# Side-chain swaps in a minibinder against a DUF1292 domain-containing protein

The surface that the binder covers on this bacterial DUF1292 domain-containing protein has two parts. One is a stretch of strands and loops, offering backbone hydrogen bonds among aromatic and polar side chains. The other is a largely helical patch with methionine, leucine and arginine.

Target sequence: MEIEIAARQYHDQEGTARRFHYFLTIDQEETPQFFCENYGVRVAEEAGTETVIPMITTSAARIDELIALLVENQVGPAGLMDVVMEWL

Starting minibinder, 89 residues: MIIMTGKEAIEVIKKELKRNGLEDKPLHFDEEIGAFVIDIGDYFLFAYIRSVASGAPLKADSLDDLLEKLENNENEPFDFHIQIARKAN

Predicted structure:
């Protein structure tokens, strides 16, 4: 399940318009022992590139912080993994 | 799942335990779940750690044992995630 949270447009150093879409991903896990919702992110560029990192945290507060960080810094698909690794 | 080195996993584990106040709680590997578990009342904290090369879970008898094993494999890649989940009834 995915929810678009934000979209941002800006011009790169060459003057080219870029538009990134930021999604929350939700993966429900249910076993005899436990239940949780696992949250991840997808960052997609209008030109068709994307990076998906699912199941980062079960904390809604934490994933909100990550998505805000991604949006505020206009993080694209290519930089997503580096930011997530540092944010963990 | 995120792929990270043993060194990176140590840092993530320590941060998550500190964030949740669980540094002094017993940790064990649960064979049925296939993950490391800390029992925190109505919830569990789980750490899934699997060797990328073999696909097999990393096993250990305690937190100290787990951290030592990750340190001894500091450059080896692992499939990793850590989570808190509600216990089933």

At the start, the binder's fifth strand and the loop after it pair with the backbone of target Q33 and F35, while its first strand and first helix meet target I53, R62, M85 and L88. Nothing here is measured: the structures and the effects on binding are all computed predictions. Each trial makes one swap in the binder, starting from the running best.

Trial 1. With R to E at position 19, the binder is expected to bind much less tightly. Binder R19, in the first helix, lies against target R62 despite their like charges, so an acid looks attractive on paper. Yet the variant cannot be placed reliably on the target. I infer that the arginine's contact is worth more than the repulsion costs.

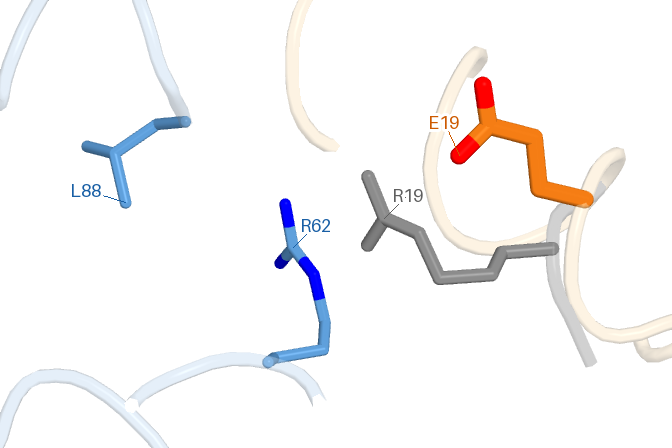
R to E at position 19, laid onto the earlier design's pose, with the old side chain gray, the new one orange, and target R62 and L88 blue. Here and below, any dashes link polar atoms that lie close in one sampled model; the text counts only contacts that most of the models share.

Trial 2. The way I see it, I to R at position 84 is a predicted loss for binding. Binder I84, in the fifth strand, hydrogen-bonds to target T58 through its backbone. Arginine could in principle do the same, but the model finds no convincing arrangement for the complex. Branched, nonpolar isoleucine suits a strand and may help hold that backbone in position.

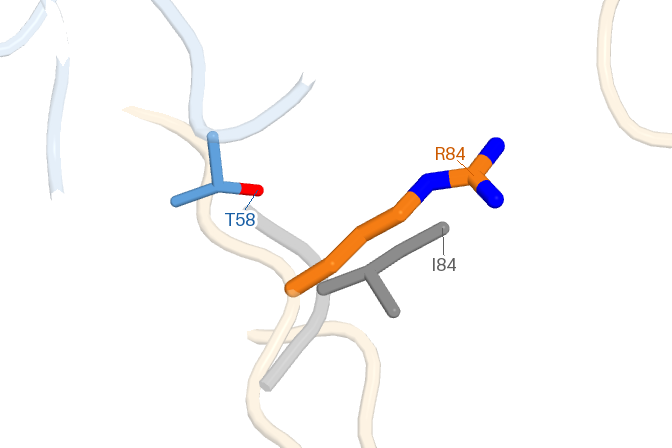
I to R at position 84, with target T58.

Trial 3. The variant with A to L at position 88 outperforms the running best in predicted binding. The alanine, in the binder's closing loop, rests against target Q33 and shares a backbone hydrogen bond with it. Leucine keeps both and also reaches target E30, P32, F34 and F35, while binder Q83 gains contact with target C36. The larger side chain probably covers surface that alanine leaves exposed. This swap is carried forward.

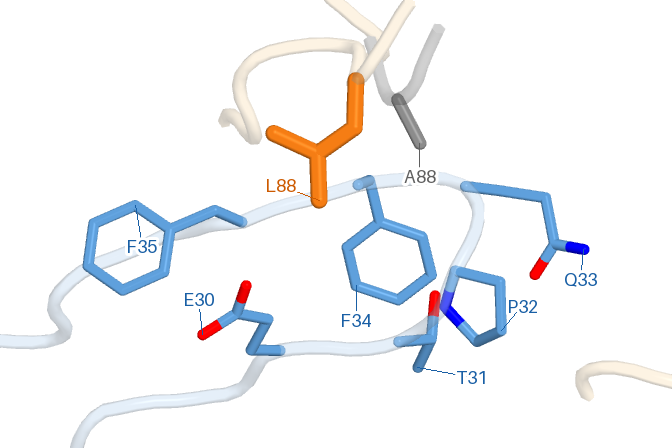
A to L at position 88, with target E30 through F35.

Trial 4. For binding to the target, I to N at position 84 is predicted to be very harmful. As with arginine, the complex becomes too uncertain to tell whether the backbone bond to target T58 survives. Both replacements are polar and lack isoleucine's branching next to the backbone. Asparagine is also a poor strand former, which may explain its larger cost.

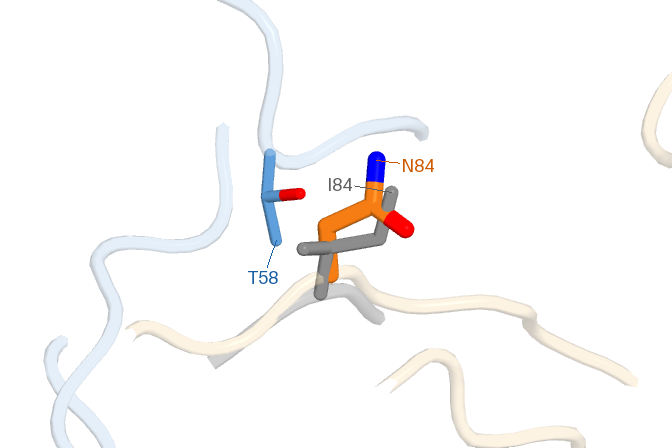
I to N at position 84, with target T58.

Trial 5. The variant with Y to H at position 48 probably binds the target far better, going by the prediction. The tyrosine, in the binder's fourth strand, only grazes target E29, and histidine makes no lasting contact with the target. Elsewhere, binder Q83 now lies against target T58. A smaller ring might let the neighbouring structure settle, but the contacts do not explain so large a gain. H48 joins L88 in the running best.

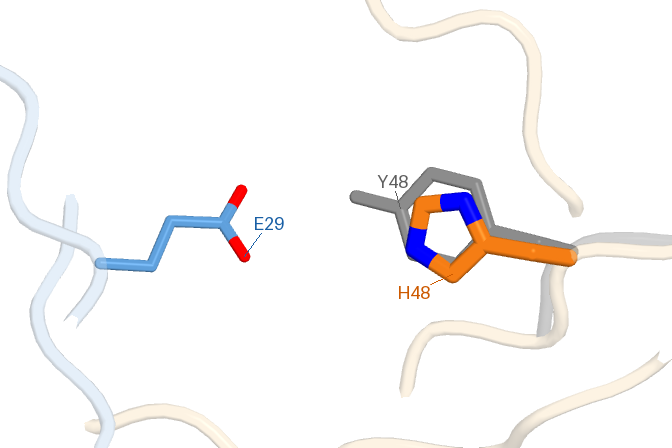
Y to H at position 48, with target E29.

Trial 6. With A to L at position 85, the binder is expected to bind far less tightly. Binder A85 sits in the fifth strand with its methyl group against target F34 and C36. With leucine there, no dependable binding geometry emerges. My reading is that the strands approach too closely here to admit a large side chain.

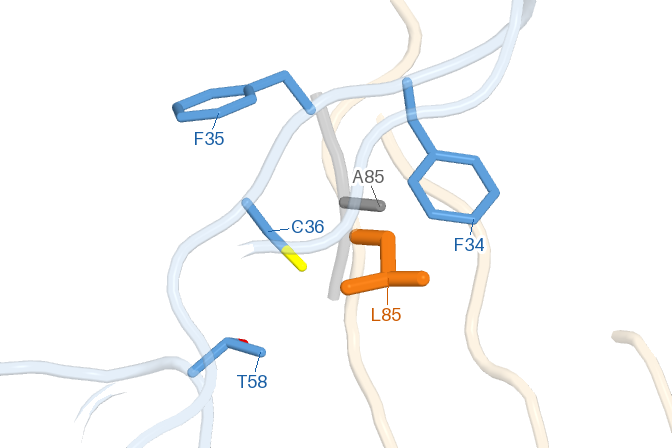
A to L at position 85, with target F34, F35, C36 and T58.

Trial 7. As I read the prediction, Q to L at position 83 is a large loss for binding. Binder Q83, also in the fifth strand, hydrogen-bonds to target E29 and N38 and nestles against C36 and T58. Leucine merely brushes these residues. It is similar in size but has no amide, so the hydrogen bonds are probably what seats glutamine in this polar spot.

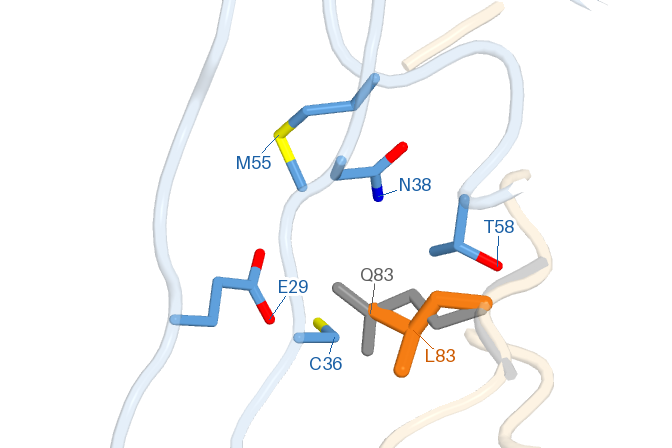
Q to L at position 83, with target E29, C36, N38, M55 and T58.

Trial 8. In modelled binding, the variant with R to I at position 19 falls far short of the running best. In the current complex, binder R19 leans on target R62 and also hydrogen-bonds to the backbone of target L88. Isoleucine leaves the binder's placement unresolved. Removing the positive charge helps no more than reversing it, which suggests that arginine's reach or its polar tip matters.

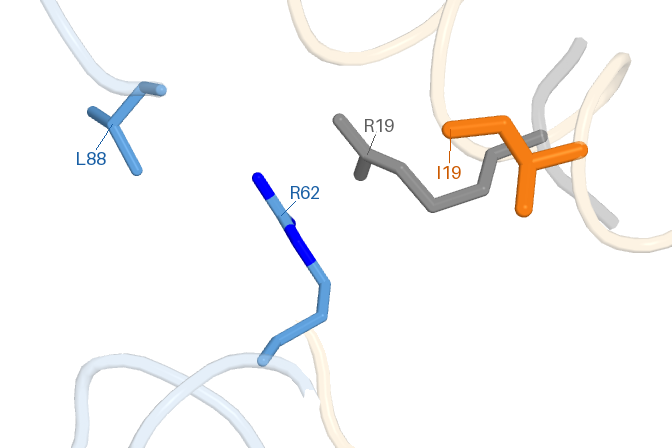
R to I at position 19, with target R62 and L88.

Trial 9. For binding to the target, E to K at position 8 is computed to be beneficial. The glutamate, in the binder's first helix, lies against target M85. Lysine keeps that contact and adds a hydrogen bond to the M85 backbone, and binder I2 now touches M85 too. Lysine can donate to a backbone carbonyl, as glutamate cannot, and that plausibly suits the end of a target helix. K8 is carried forward with H48 and L88.

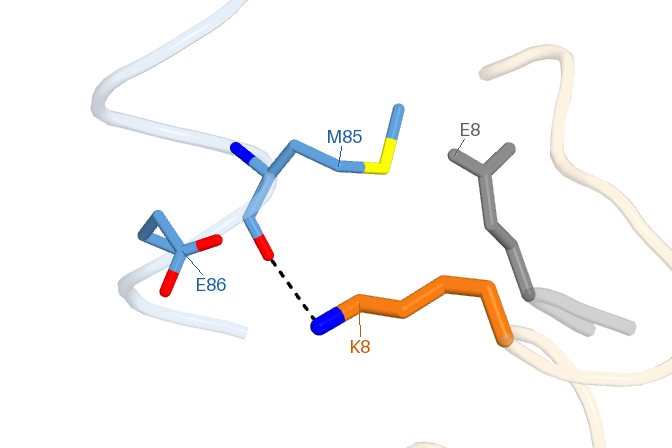
E to K at position 8, with target M85 and E86.

Trial 10. The variant with R to F at position 19 probably binds the target worse, according to the model. The arginine's contact with target R62 goes, and the ring finds no regular partner on the target. Binder K8 gains a hydrogen bond to the backbone of target L88, while binder K15 comes near the like-charged R62. Bulk alone does not seem to replace a long, flexible arginine.

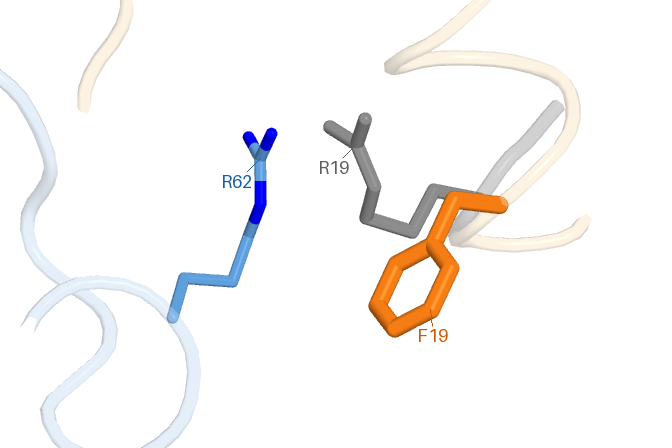
R to F at position 19, with target R62.

Trial 11. With I to V at position 2, the binder is expected to bind about as tightly. Binder I2, in the first strand, touches target I53, M85 and L88. The shorter valine gives up I53, while binder M1 gains a backbone hydrogen bond with target M55. These changes may offset each other, and the running best keeps isoleucine.

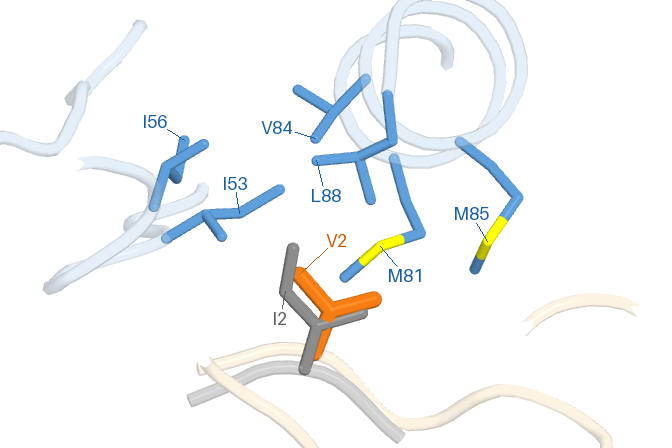
I to V at position 2, with target I53, I56, M81, V84, M85 and L88.

Trial 12. To my eye, K to L at position 15 is a non-event for predicted binding. Either side chain, projecting from the first helix, only skims target L88, so there is probably little for leucine to bury. Hydrogen bonds appear from binder M1 and R19 to the backbones of target M55 and L88, respectively, without evident benefit. Lysine stays.

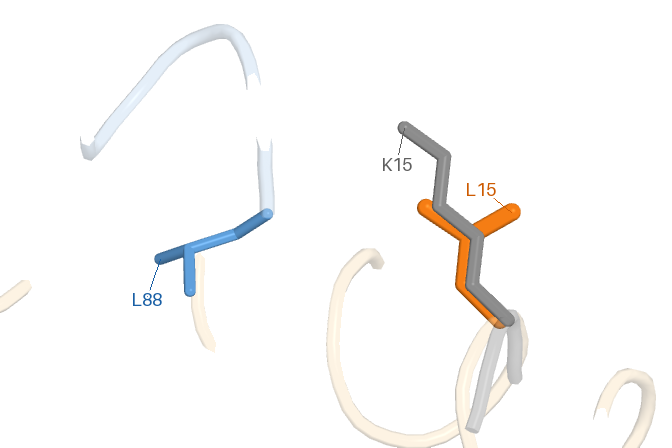
K to L at position 15, with target L88.

Trial 13. The variant with A to V at position 85 underperforms the running best in computed binding. Valine still meets target F34 and C36, but binder Q83 loses contact with target C36, binder H81 with target M55, and binder M4 with target M85. Added bulk appears to wedge the partners apart, which would also fit the heavier penalty for leucine.

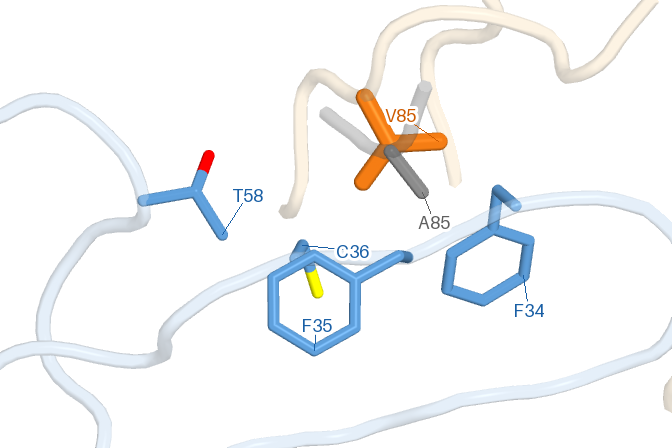
A to V at position 85, with target F34, F35, C36 and T58.

Trial 14. For binding to the target, N to A at position 89 is predicted to be inconsequential. The binder's last residue makes glancing contact with target P32 and Q33 as asparagine, and with P32 alone as alanine. This chain end seems to contribute little, and the swap is not kept.

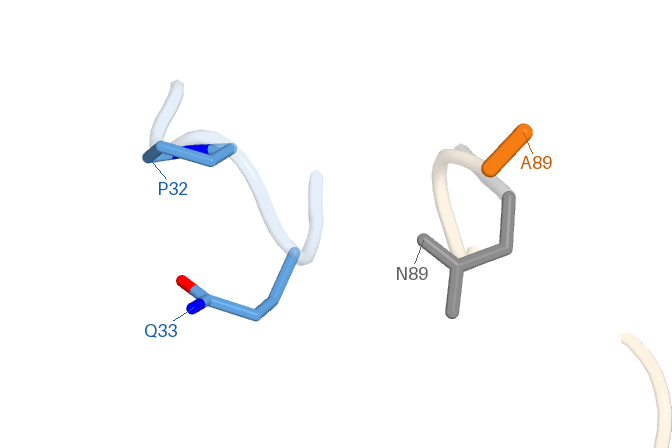
N to A at position 89, with target P32 and Q33.

Trial 15. The variant with F to Y at position 44 is predicted to bind the target about equally well. Binder F44, in the fourth strand, just reaches target F34, and tyrosine adds only a faint touch on target Q33. The hydroxyl seems to be tolerated at this rim without finding a useful partner. Phenylalanine stays.

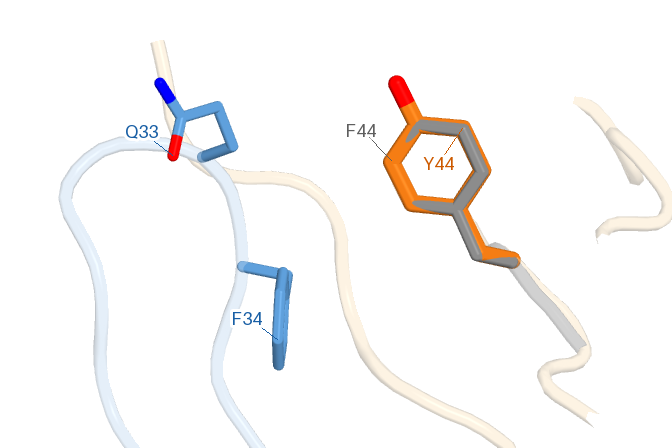
F to Y at position 44, with target Q33 and F34.

Trial 16. With V to Y at position 12, the binder is expected to bind less tightly. Both side chains meet target L88 from the first helix. With tyrosine, binder I2 gains contact with target I56 and binder K15 with target L88, but binder M4 comes off target M85. I suspect the large ring disturbs a nonpolar patch that valine already fits.

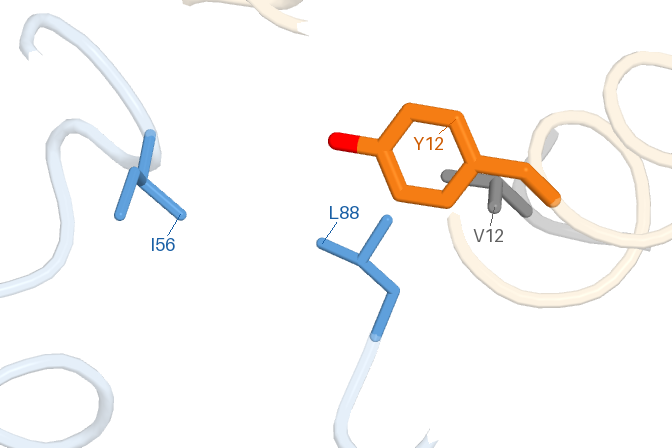
V to Y at position 12, with target I56 and L88.

Trial 17. The way I see it, R to G at position 86 is a loss for modelled binding. Both residues pair the fifth strand with the backbone of target F35, but with glycine, binder Q83 slips away from target C36. Since the hydrogen bond survives, the cost may come from glycine's flexibility loosening the strand.

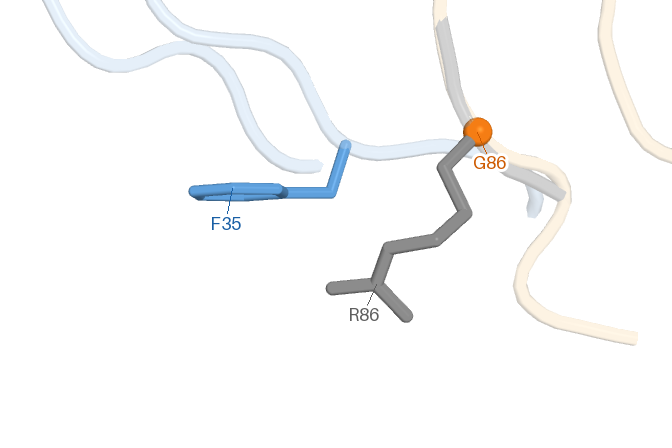
R to G at position 86, with target F35.

Trial 18. In predicted binding, the variant with K to I at position 8 trails the running best. Isoleucine still touches target M85 but cannot make lysine's hydrogen bond to its backbone, and binder I2 and M4 both lose contact with M85. Glutamate lacks that bond too, so lysine's advantage over both probably lies in its donor group.

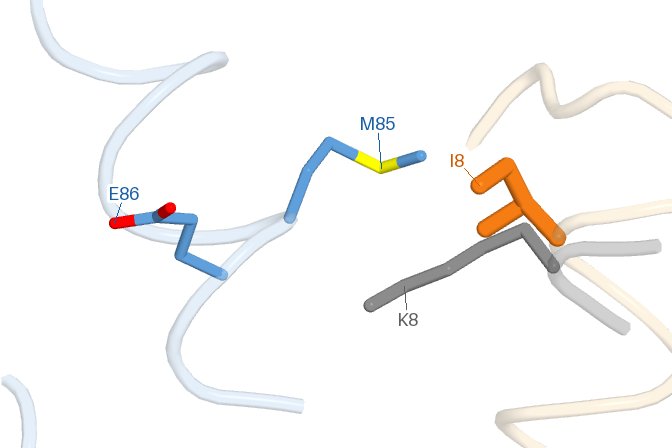
K to I at position 8, with target M85 and E86.

The best design overall combines A to L at position 88, Y to H at position 48 and E to K at position 8. It is predicted to bind far better than the start, and its interface is modelled with confidence.

Final sequence: MIIMTGKKAIEVIKKELKRNGLEDKPLHFDEEIGAFVIDIGDYFLFAHIRSVASGAPLKADSLDDLLEKLENNENEPFDFHIQIARKLN

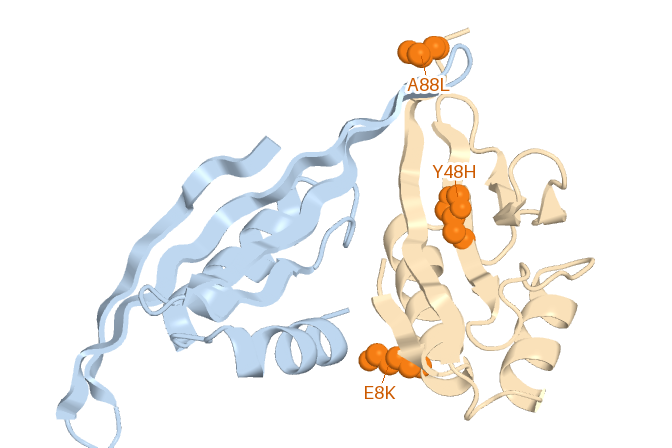
The whole final complex, with the target pale blue, the binder pale orange and the side chains that differ from the start as orange spheres.

Along the target's strands, the predictions favor a well-ordered binder strand that pairs backbone to backbone. That means glutamine at position 83 for target E29 and N38, isoleucine at 84, a small alanine at 85 against target F34 and C36, and leucine at 88 to cover the target loop around P32. Binder F46 also rests on target F34, though it is untested. Histidine is strongly preferred to tyrosine at position 48, for reasons the contacts leave open.

On the helical side, the predictions favor modest nonpolar side chains at binder positions 2 and 12, alongside the untested M4, around target M85 and L88. They also favor lysine at 8 as a donor to the target backbone, and arginine at 19 despite the nearby target R62. Binder positions 15, 44 and 89 are indifferent to the swaps tried. The changes to avoid are added bulk at 12 or 85, polar residues at 84, glycine at 86, and the loss of binder K8, R19 or Q83.